# An antibody against the helical face of a KTSC domain

The surface covered by this antibody was a largely helical face of a KTSC domain-containing protein from the Klebsiella/Raoultella group. It offered a hydrophobic patch, a loop with exposed backbone, and a rim bearing two arginines and a lysine.

Target: MDHQPVKSSRIASIAYDEASGILEIRFHDATTLRYEKVPERIYRLFLQVVSKGRFYDGVIKGKFTEHRGSSR

Starting antibody Fv: VH: QVQLVQSGAEVKKPGASVKVSCKASGYTFTDYYIHWVRQAPGQGLEWMGYINPDSGDTKYAQNFQDRVTMTRDTSISTAYMELSRLRSDDTAVYYCARSFFFEFASGGMDYWGQGTTVTVSS VL: DIVMSQSPSSLSASVGDRVTITCKSSQSILYVQRGLYLLAWYQQKPGKSPKLLIYWADFRDSGVPDRFSGSGSGTDFTLTISSLQPEDFATYYCQQSYKGSTFGQGTKLEIK

Computed backbone of the complex, before any changes:
Amino acid sequence: MDHQPVKSSRIASIAYDEASGILEIRFHDATTLRYEKVPERIYRLFLQVVSKGRFYDGVIKGKFTEHRGSSR
Amino acid sequence: QVQLVQSGAEVKKPGASVKVSCKASGYTFTDYYIHWVRQAPGQGLEWMGYINPDSGDTKYAQNFQDRVTMTRDTSISTAYMELSRLRSDDTAVYYCARSFFFEFASGGMDYWGQGTTVTVSS
Amino acid sequence: DIVMSQSPSSLSASVGDRVTITCKSSQSILYVQRGLYLLAWYQQKPGKSPKLLIYWADFRDSGVPDRFSGSGSGTDFTLTISSLQPEDFATYYCQQSYKGSTFGQGTKLEIK
């Protein structure tokens, strides 16, 4: 997946696959998490917001099924 | 497991005050606003206000502005709502609920307390 | 304050029916910078706390069945239940979060 670097103290980059609806998040600690069935509108918002960490905690974390195979 | 647990039922006389607590667990308490919403018997939901637990900043609905105080204690992840000068039409179930915020785009109230019944004898 | 007007106040329907509930705001609730309508829908059953169904007008909360959908633009918003199930008989509320918060007066959905 093609990762976009972002400005955040927690998140290094994010990637999205339109065909599968998979959102992939790489953290600065090398943790990589994948979420299933994420609408493209959510990904586009994620790219735009100033606080990536707050958006992740409120909109993504615990709201979408975590894809099997998330890694560090 | 996000959970909001409220204090028990209260019976009050007109003119008294009531203070309801809401203890949060299973998430970072200071990252979410806490709202207070009441519901009189057979009636709809009425928003009373919210508190930002991080800053302590509050916003109150206009018709409660002069009678309500919302506070929190971050050391025990607990929010409080105090309603003063009670009258019989304050008889209701009082709920706390959390919502996430980023910038100005708040989401919905995704977790609610069990409710606290406050009865004001007339 | 922003007034939220729901219609109908009550409605009777049968299992399997398609149901539409509307909500109108007295002024815009659009967060222009992100293109988000700050509108949520809740389900409440007697004696229970409300349950979030929809946020930002058309995003389903986690665990909410696909038969629930939200839509709308401007000041007019709709909750649709595509095929009613026995567990869907409840009271439904819309709620704005643009300026403080305001709930609609509720719509009671009853079995026919």

Numbering runs sequentially along each chain. At the outset, the heavy-chain CDR3 lay across target Val49, Phe55, Gly58 and Val59, while light-chain loops covered target Ile42 and Leu45. Aspartates on the antibody paired with target Arg41 and Lys63. None of these antibodies was made or assayed; all structures and outcomes were computed.

## 1. Heavy-chain 100, light-chain 36

The first step put tyrosine in place of heavy-chain Phe100 and isoleucine in place of light-chain Leu36. The modelled interface improved, and both were kept. The phenylalanine had rested on target Gly58 and Val59; tyrosine, which adds a hydroxyl, lay against target Arg54, Asp57 and Gly58 and hydrogen-bonded to the Arg54 backbone, as heavy-chain Asp31 lost its backbone bond to that residue. Isoleucine still covered target Leu45. Either replacement may have helped.

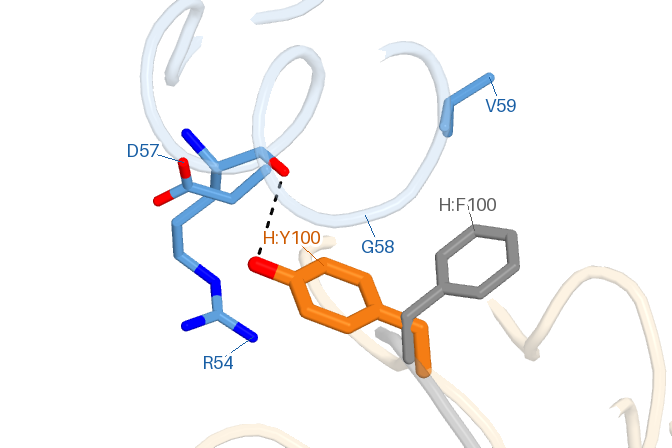
Tyrosine (orange) in place of heavy-chain Phe100 (gray), with target Arg54, Asp57, Gly58 and Val59 in blue. Dashes in these pictures mark polar contacts in a single prediction; the text follows the consensus of the predictions, so the two can differ.

## 2. Light-chain 34 and 97

Tyrosines in place of light-chain Arg34 and Ser97 left the prediction about level, and neither was retained. The first traded a hydrogen bond to the backbone of target Gln48 for broader contact with target Leu45, Gln48 and Val49, perhaps an even exchange. The second found no lasting partner.

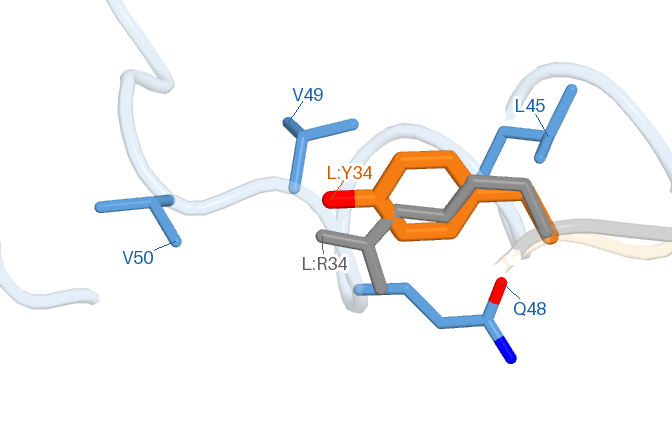
Tyrosine in place of light-chain Arg34, beside target Leu45, Gln48 and Val49.

## 3. Heavy-chain 103, light-chain 34

With proline in place of heavy-chain Glu103 and leucine in place of light-chain Arg34, the design came out far behind in the prediction. It could not be placed reliably on the target. The old residues had hydrogen-bonded to the target backbone at Val50 and Gln48, which neither new side chain could do, a plausible cause.

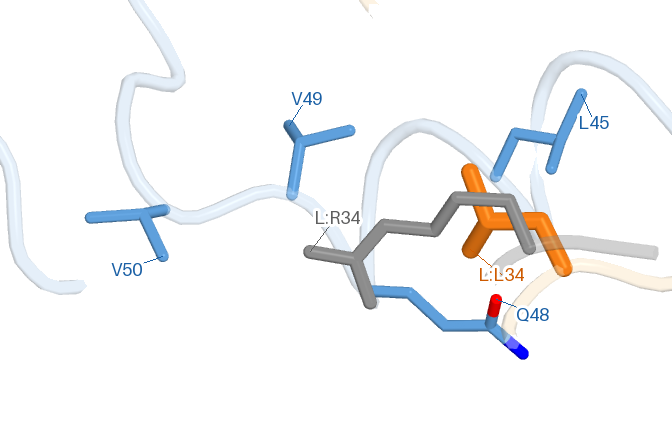
Leucine in place of light-chain Arg34, beside target Leu45, Gln48 and Val49.

## 4. Heavy-chain 100 and 110

Threonine in place of heavy-chain Tyr100 and glutamate in place of heavy-chain Asp110 made a much poorer predicted binder. Threonine only grazed target Gly58, giving up the ring's packing and hydrogen bond. Glutamate kept the salt bridge to target Lys63, but its extra length may have shifted the loop, so the blame could not be assigned.

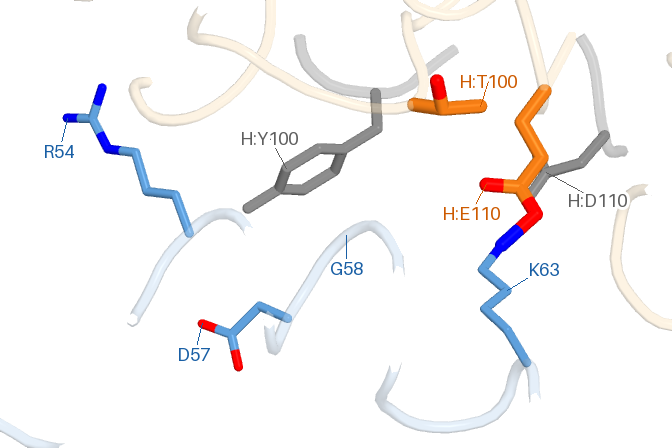
Threonine and glutamate in place of heavy-chain Tyr100 and Asp110, with target Arg54, Gly58 and Lys63.

## 5. Heavy-chain 31, 103 and 104, light-chain 34

Next came serine, aspartate and glycine in place of heavy-chain Asp31, Glu103 and Phe104, with tyrosine in place of light-chain Arg34. This came out ahead in the prediction and became the best design so far.

Serine gave up a salt bridge to target Arg54 for a backbone hydrogen bond, and removed a negative charge near target Asp57. The shorter aspartate bonded to the backbone of target Ser51 as well as Val50; carboxylates suit a loop's exposed amide groups. Glycine made no steady contact. Tyrosine again spread over target Leu45, Gln48 and Val49, but step 2 had brought no gain, suggesting that the heavy-chain replacements contributed.

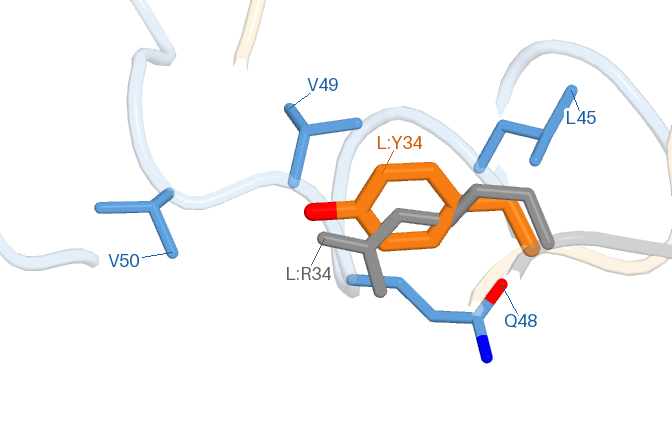
Tyrosine in place of light-chain Arg34, near target Leu45, Gln48, Val49 and Val50.

## 6. Heavy-chain 111, light-chain 59

Aspartate went in place of heavy-chain Tyr111 and glutamate in place of light-chain Phe59, and the modelled interface deteriorated. The phenylalanine had lain against target Arg41 and Ile42. Glutamate formed a salt bridge with that arginine, apparently too little to repay the lost packing. The tyrosine's faint contact with target Lys63 also disappeared.

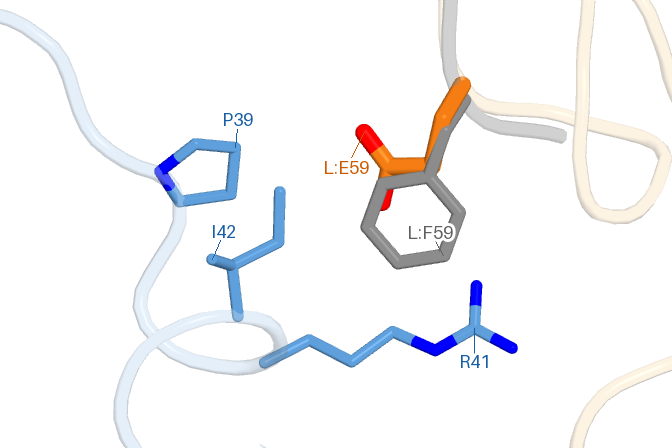
Glutamate in place of light-chain Phe59, beside target Pro39, Arg41 and Ile42.

## 7. Heavy-chain 54 and 101, light-chain 36 and 55

This step put glutamine and tryptophan in place of heavy-chain Asp54 and Phe101, and tryptophan and leucine in place of light-chain Ile36 and Tyr55. It fell far behind in the prediction. Glutamine gained a hydrogen bond to target Arg54, but the heavy-chain tryptophan scarcely reached that residue. The light-chain tryptophan still covered target Leu45, while leucine lost glancing contacts with target Ile42 and Val59. These modest changes did not explain so large a drop.

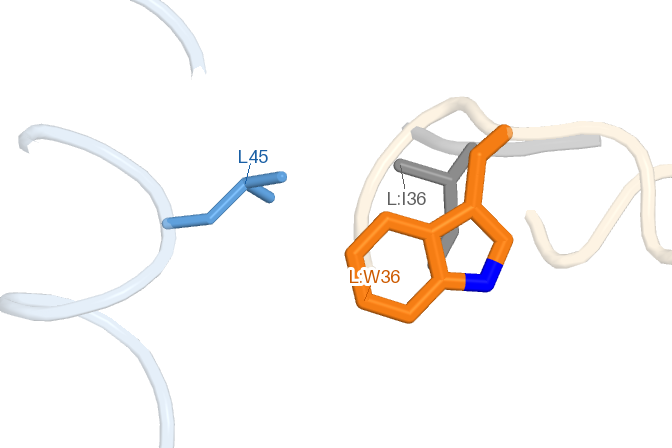
Tryptophan in place of light-chain Ile36, beside target Leu45.

## 8. Heavy-chain 30 and 100

Tryptophan in place of heavy-chain Thr30 and threonine in place of heavy-chain Tyr100 gave a comparable predicted binder, so the step 5 design stayed. Tryptophan, like its predecessor, only brushed target Arg54. The new threonine kept contact with target Gly58 but not Val59. The ring thus seemed dispensable here, and the loss in step 4 may have reflected the glutamate or the different surrounding sequence.

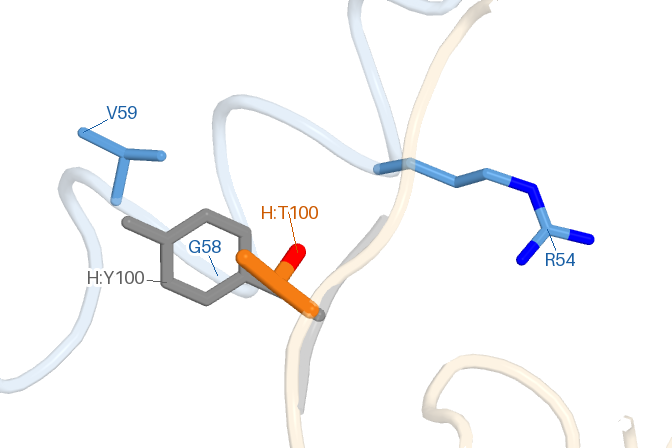
Threonine in place of heavy-chain Tyr100, with target Arg54, Gly58 and Val59.

## 9. Heavy-chain 101 and 103, light-chain 58 and 59

With tyrosine and leucine in place of heavy-chain Phe101 and Asp103, and glutamate and aspartate in place of light-chain Asp58 and Phe59, the modelled interface deteriorated sharply. Leucine lost the hydrogen bonds to target Val50 and Ser51, and tyrosine hardly met target Arg54. Both light-chain acids paired with target Arg41, but the phenylalanine's cover of target Ile42 was gone. Several losses probably added up.

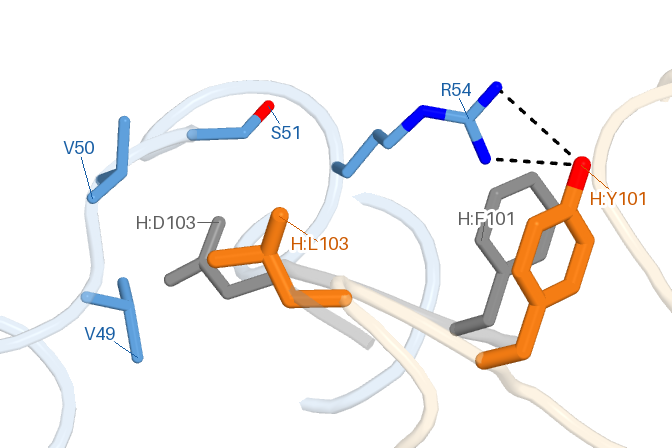
Leucine and tyrosine in place of heavy-chain Asp103 and Phe101, with target Val50, Ser51 and Arg54.

## 10. Heavy-chain 102, light-chain 34

Tryptophan in place of heavy-chain Phe102 and leucine in place of light-chain Tyr34 produced a poorer predicted binder. Both kept their target partners: Val49 and Phe55 for tryptophan, and Leu45, Gln48 and Val49 for leucine. The contacts offered little explanation, though the original rings may have fitted more closely.

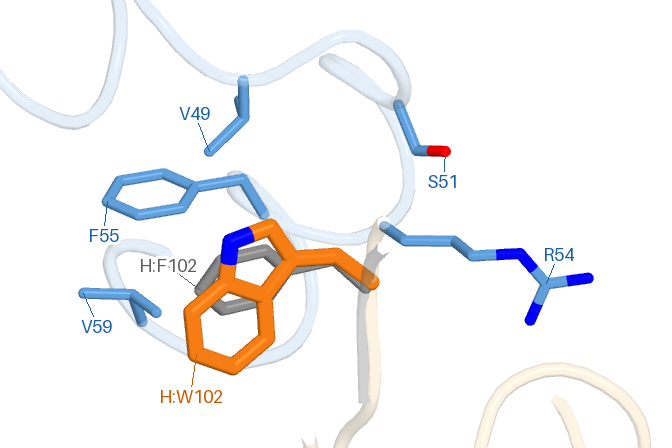
Tryptophan in place of heavy-chain Phe102, near target Val49, Phe55 and Val59.

## 11. Heavy-chain 101 and 102

Methionine and isoleucine in place of heavy-chain Phe101 and Phe102 came out behind in the prediction. Methionine only skimmed target Arg54, and isoleucine reached target Val49 but no longer Phe55. Flat rings probably suited the arginine and the aromatic patch better.

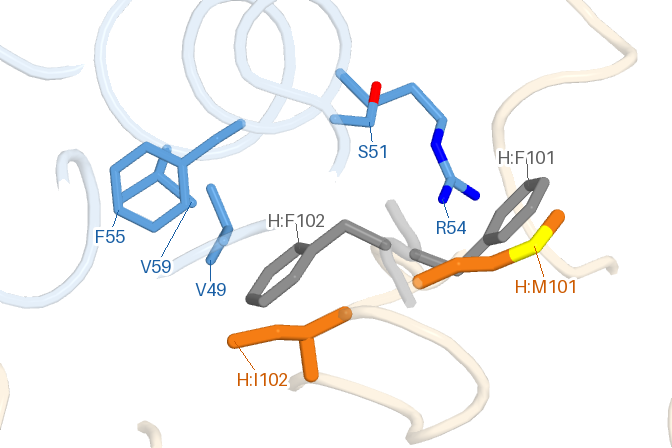
Methionine and isoleucine in place of heavy-chain Phe101 and Phe102, with target Val49, Arg54 and Phe55.

## 12. Heavy-chain 31 and 103

Asparagine and histidine went in place of heavy-chain Ser31 and Asp103. The modelled interface deteriorated. Asparagine preserved the backbone bond to target Arg54, whereas histidine lost the bonds to target Val50 and Ser51, and neighbouring heavy-chain Phe102 left target Val49 and Phe55. The aspartate may therefore have helped to seat the loop.

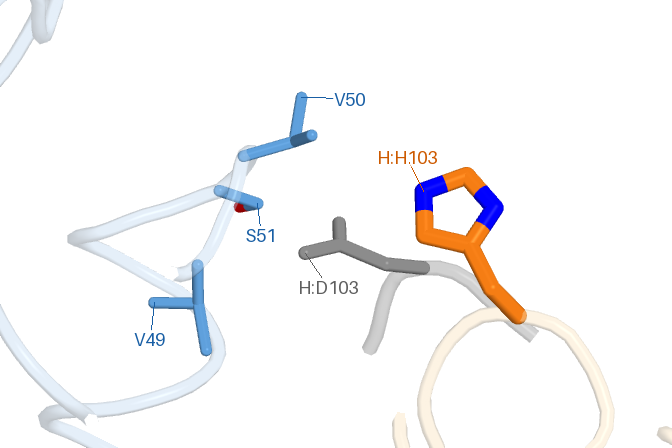
Histidine in place of heavy-chain Asp103, beside target Val49, Val50 and Ser51.

## 13. Heavy-chain 111, light-chain 59

Given histidine in place of heavy-chain Tyr111 and serine in place of light-chain Phe59, the antibody was a far poorer predicted binder. No trustworthy arrangement of the complex emerged. Serine was probably too small to cover target Arg41 and Ile42, although, as in step 6, the tyrosine's loss could also have mattered.

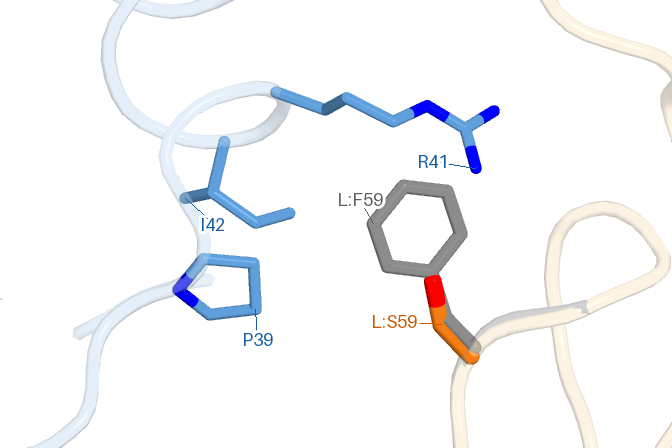
Serine in place of light-chain Phe59, overlaid on the earlier design's pose, with target Pro39, Arg41 and Ile42.

## 14. Heavy-chain 106, light-chain 62

Glutamate in place of heavy-chain Ser106 and alanine in place of light-chain Ser62 made a better predicted binder, and both were carried forward. Glutamate had no steady contact, and alanine stayed against target Lys63 while losing a hydrogen bond to its backbone. Heavy-chain Arg98 no longer sat near that lysine, possibly easing repulsion, but the cause remained uncertain.

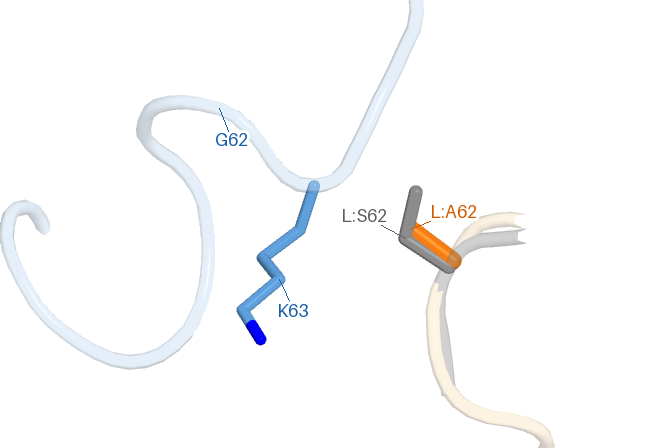
Alanine in place of light-chain Ser62, beside target Gly62 and Lys63.

## 15. Heavy-chain 100 and 110, light-chain 34 and 61

Glycine and asparagine went in place of heavy-chain Tyr100 and Asp110, and serine and tyrosine in place of light-chain Tyr34 and Asp61. In the prediction this came out far behind the best design so far. Its position on the target was unresolved, plausibly because two packing rings and both acids paired with target Lys63 had gone at once.

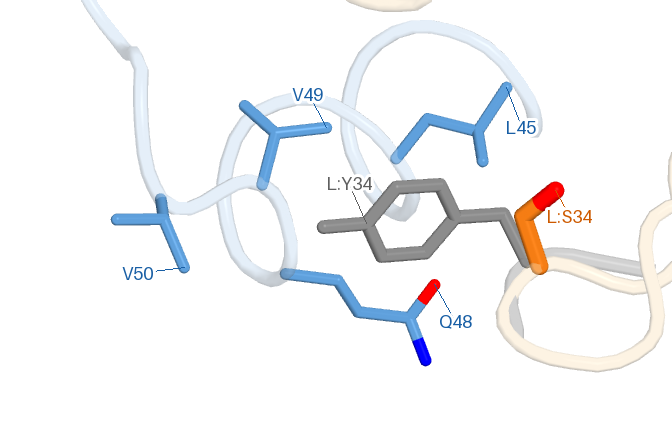
Serine in place of light-chain Tyr34, overlaid on the earlier design's pose, with target Leu45, Gln48 and Val49.

## 16. Heavy-chain 103, light-chain 62

With isoleucine in place of heavy-chain Asp103 and glutamine in place of light-chain Ala62, the modelled interface deteriorated greatly. Glutamine still lay against target Lys63. Isoleucine, the likelier cause, had no polar group to maintain the hydrogen bonds to target Val50 and Ser51.

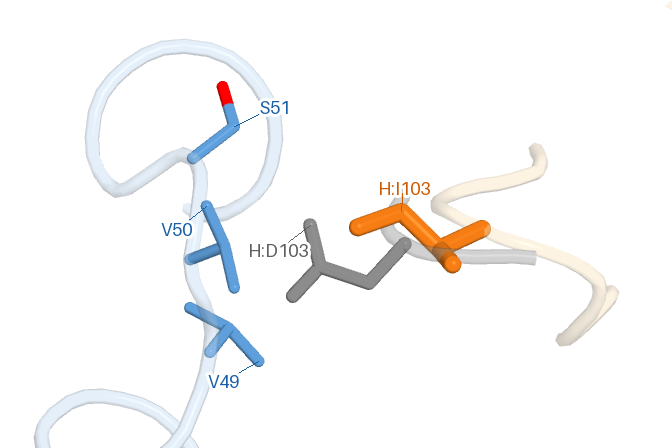
Isoleucine in place of heavy-chain Asp103, beside target Val49, Val50 and Ser51.

## What the predictions favored

The best design overall combined the replacements of steps 1, 5 and 14. It was a far better predicted binder than the start, with a confidently modelled interface.

Final design: VH: QVQLVQSGAEVKKPGASVKVSCKASGYTFTSYYIHWVRQAPGQGLEWMGYINPDSGDTKYAQNFQDRVTMTRDTSISTAYMELSRLRSDDTAVYYCARSYFFDGAEGGMDYWGQGTTVTVSS VL: DIVMSQSPSSLSASVGDRVTITCKSSQSILYVQYGIYLLAWYQQKPGKSPKLLIYWADFRDAGVPDRFSGSGSGTDFTLTISSLQPEDFATYYCQQSYKGSTFGQGTKLEIK

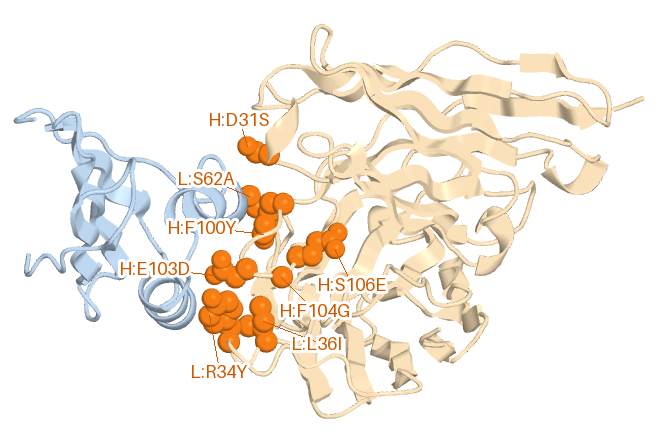
The final complex, with the target pale blue, the binder pale orange and side chains that differ from the start as orange spheres.

The predictions favored aromatic cover of the hydrophobic patch: heavy-chain Phe102 on target Val49 and Phe55, light-chain Phe59 on target Arg41 and Ile42, and light-chain Tyr34 and Trp56, helped by light-chain Ile36, around target Leu45. Heavy-chain Phe101 lay against target Arg54, while heavy-chain position 100 tolerated threonine in one setting.

Around that patch they favored short acids, with heavy-chain Asp103 at the backbone of target Val50 and Ser51, light-chain Asp58 at target Arg41, and heavy-chain Asp110 and light-chain Asp61 at target Lys63. Small neutral residues served at heavy-chain 31 and light-chain 62.

Because replacements always came in groups, these preferences were inferences. The choices to avoid, by the predictions, were a nonacidic residue at heavy-chain 103, reshaping heavy-chain Phe102, and trading the ring of light-chain Phe59 for a polar group, even one that gained a salt bridge.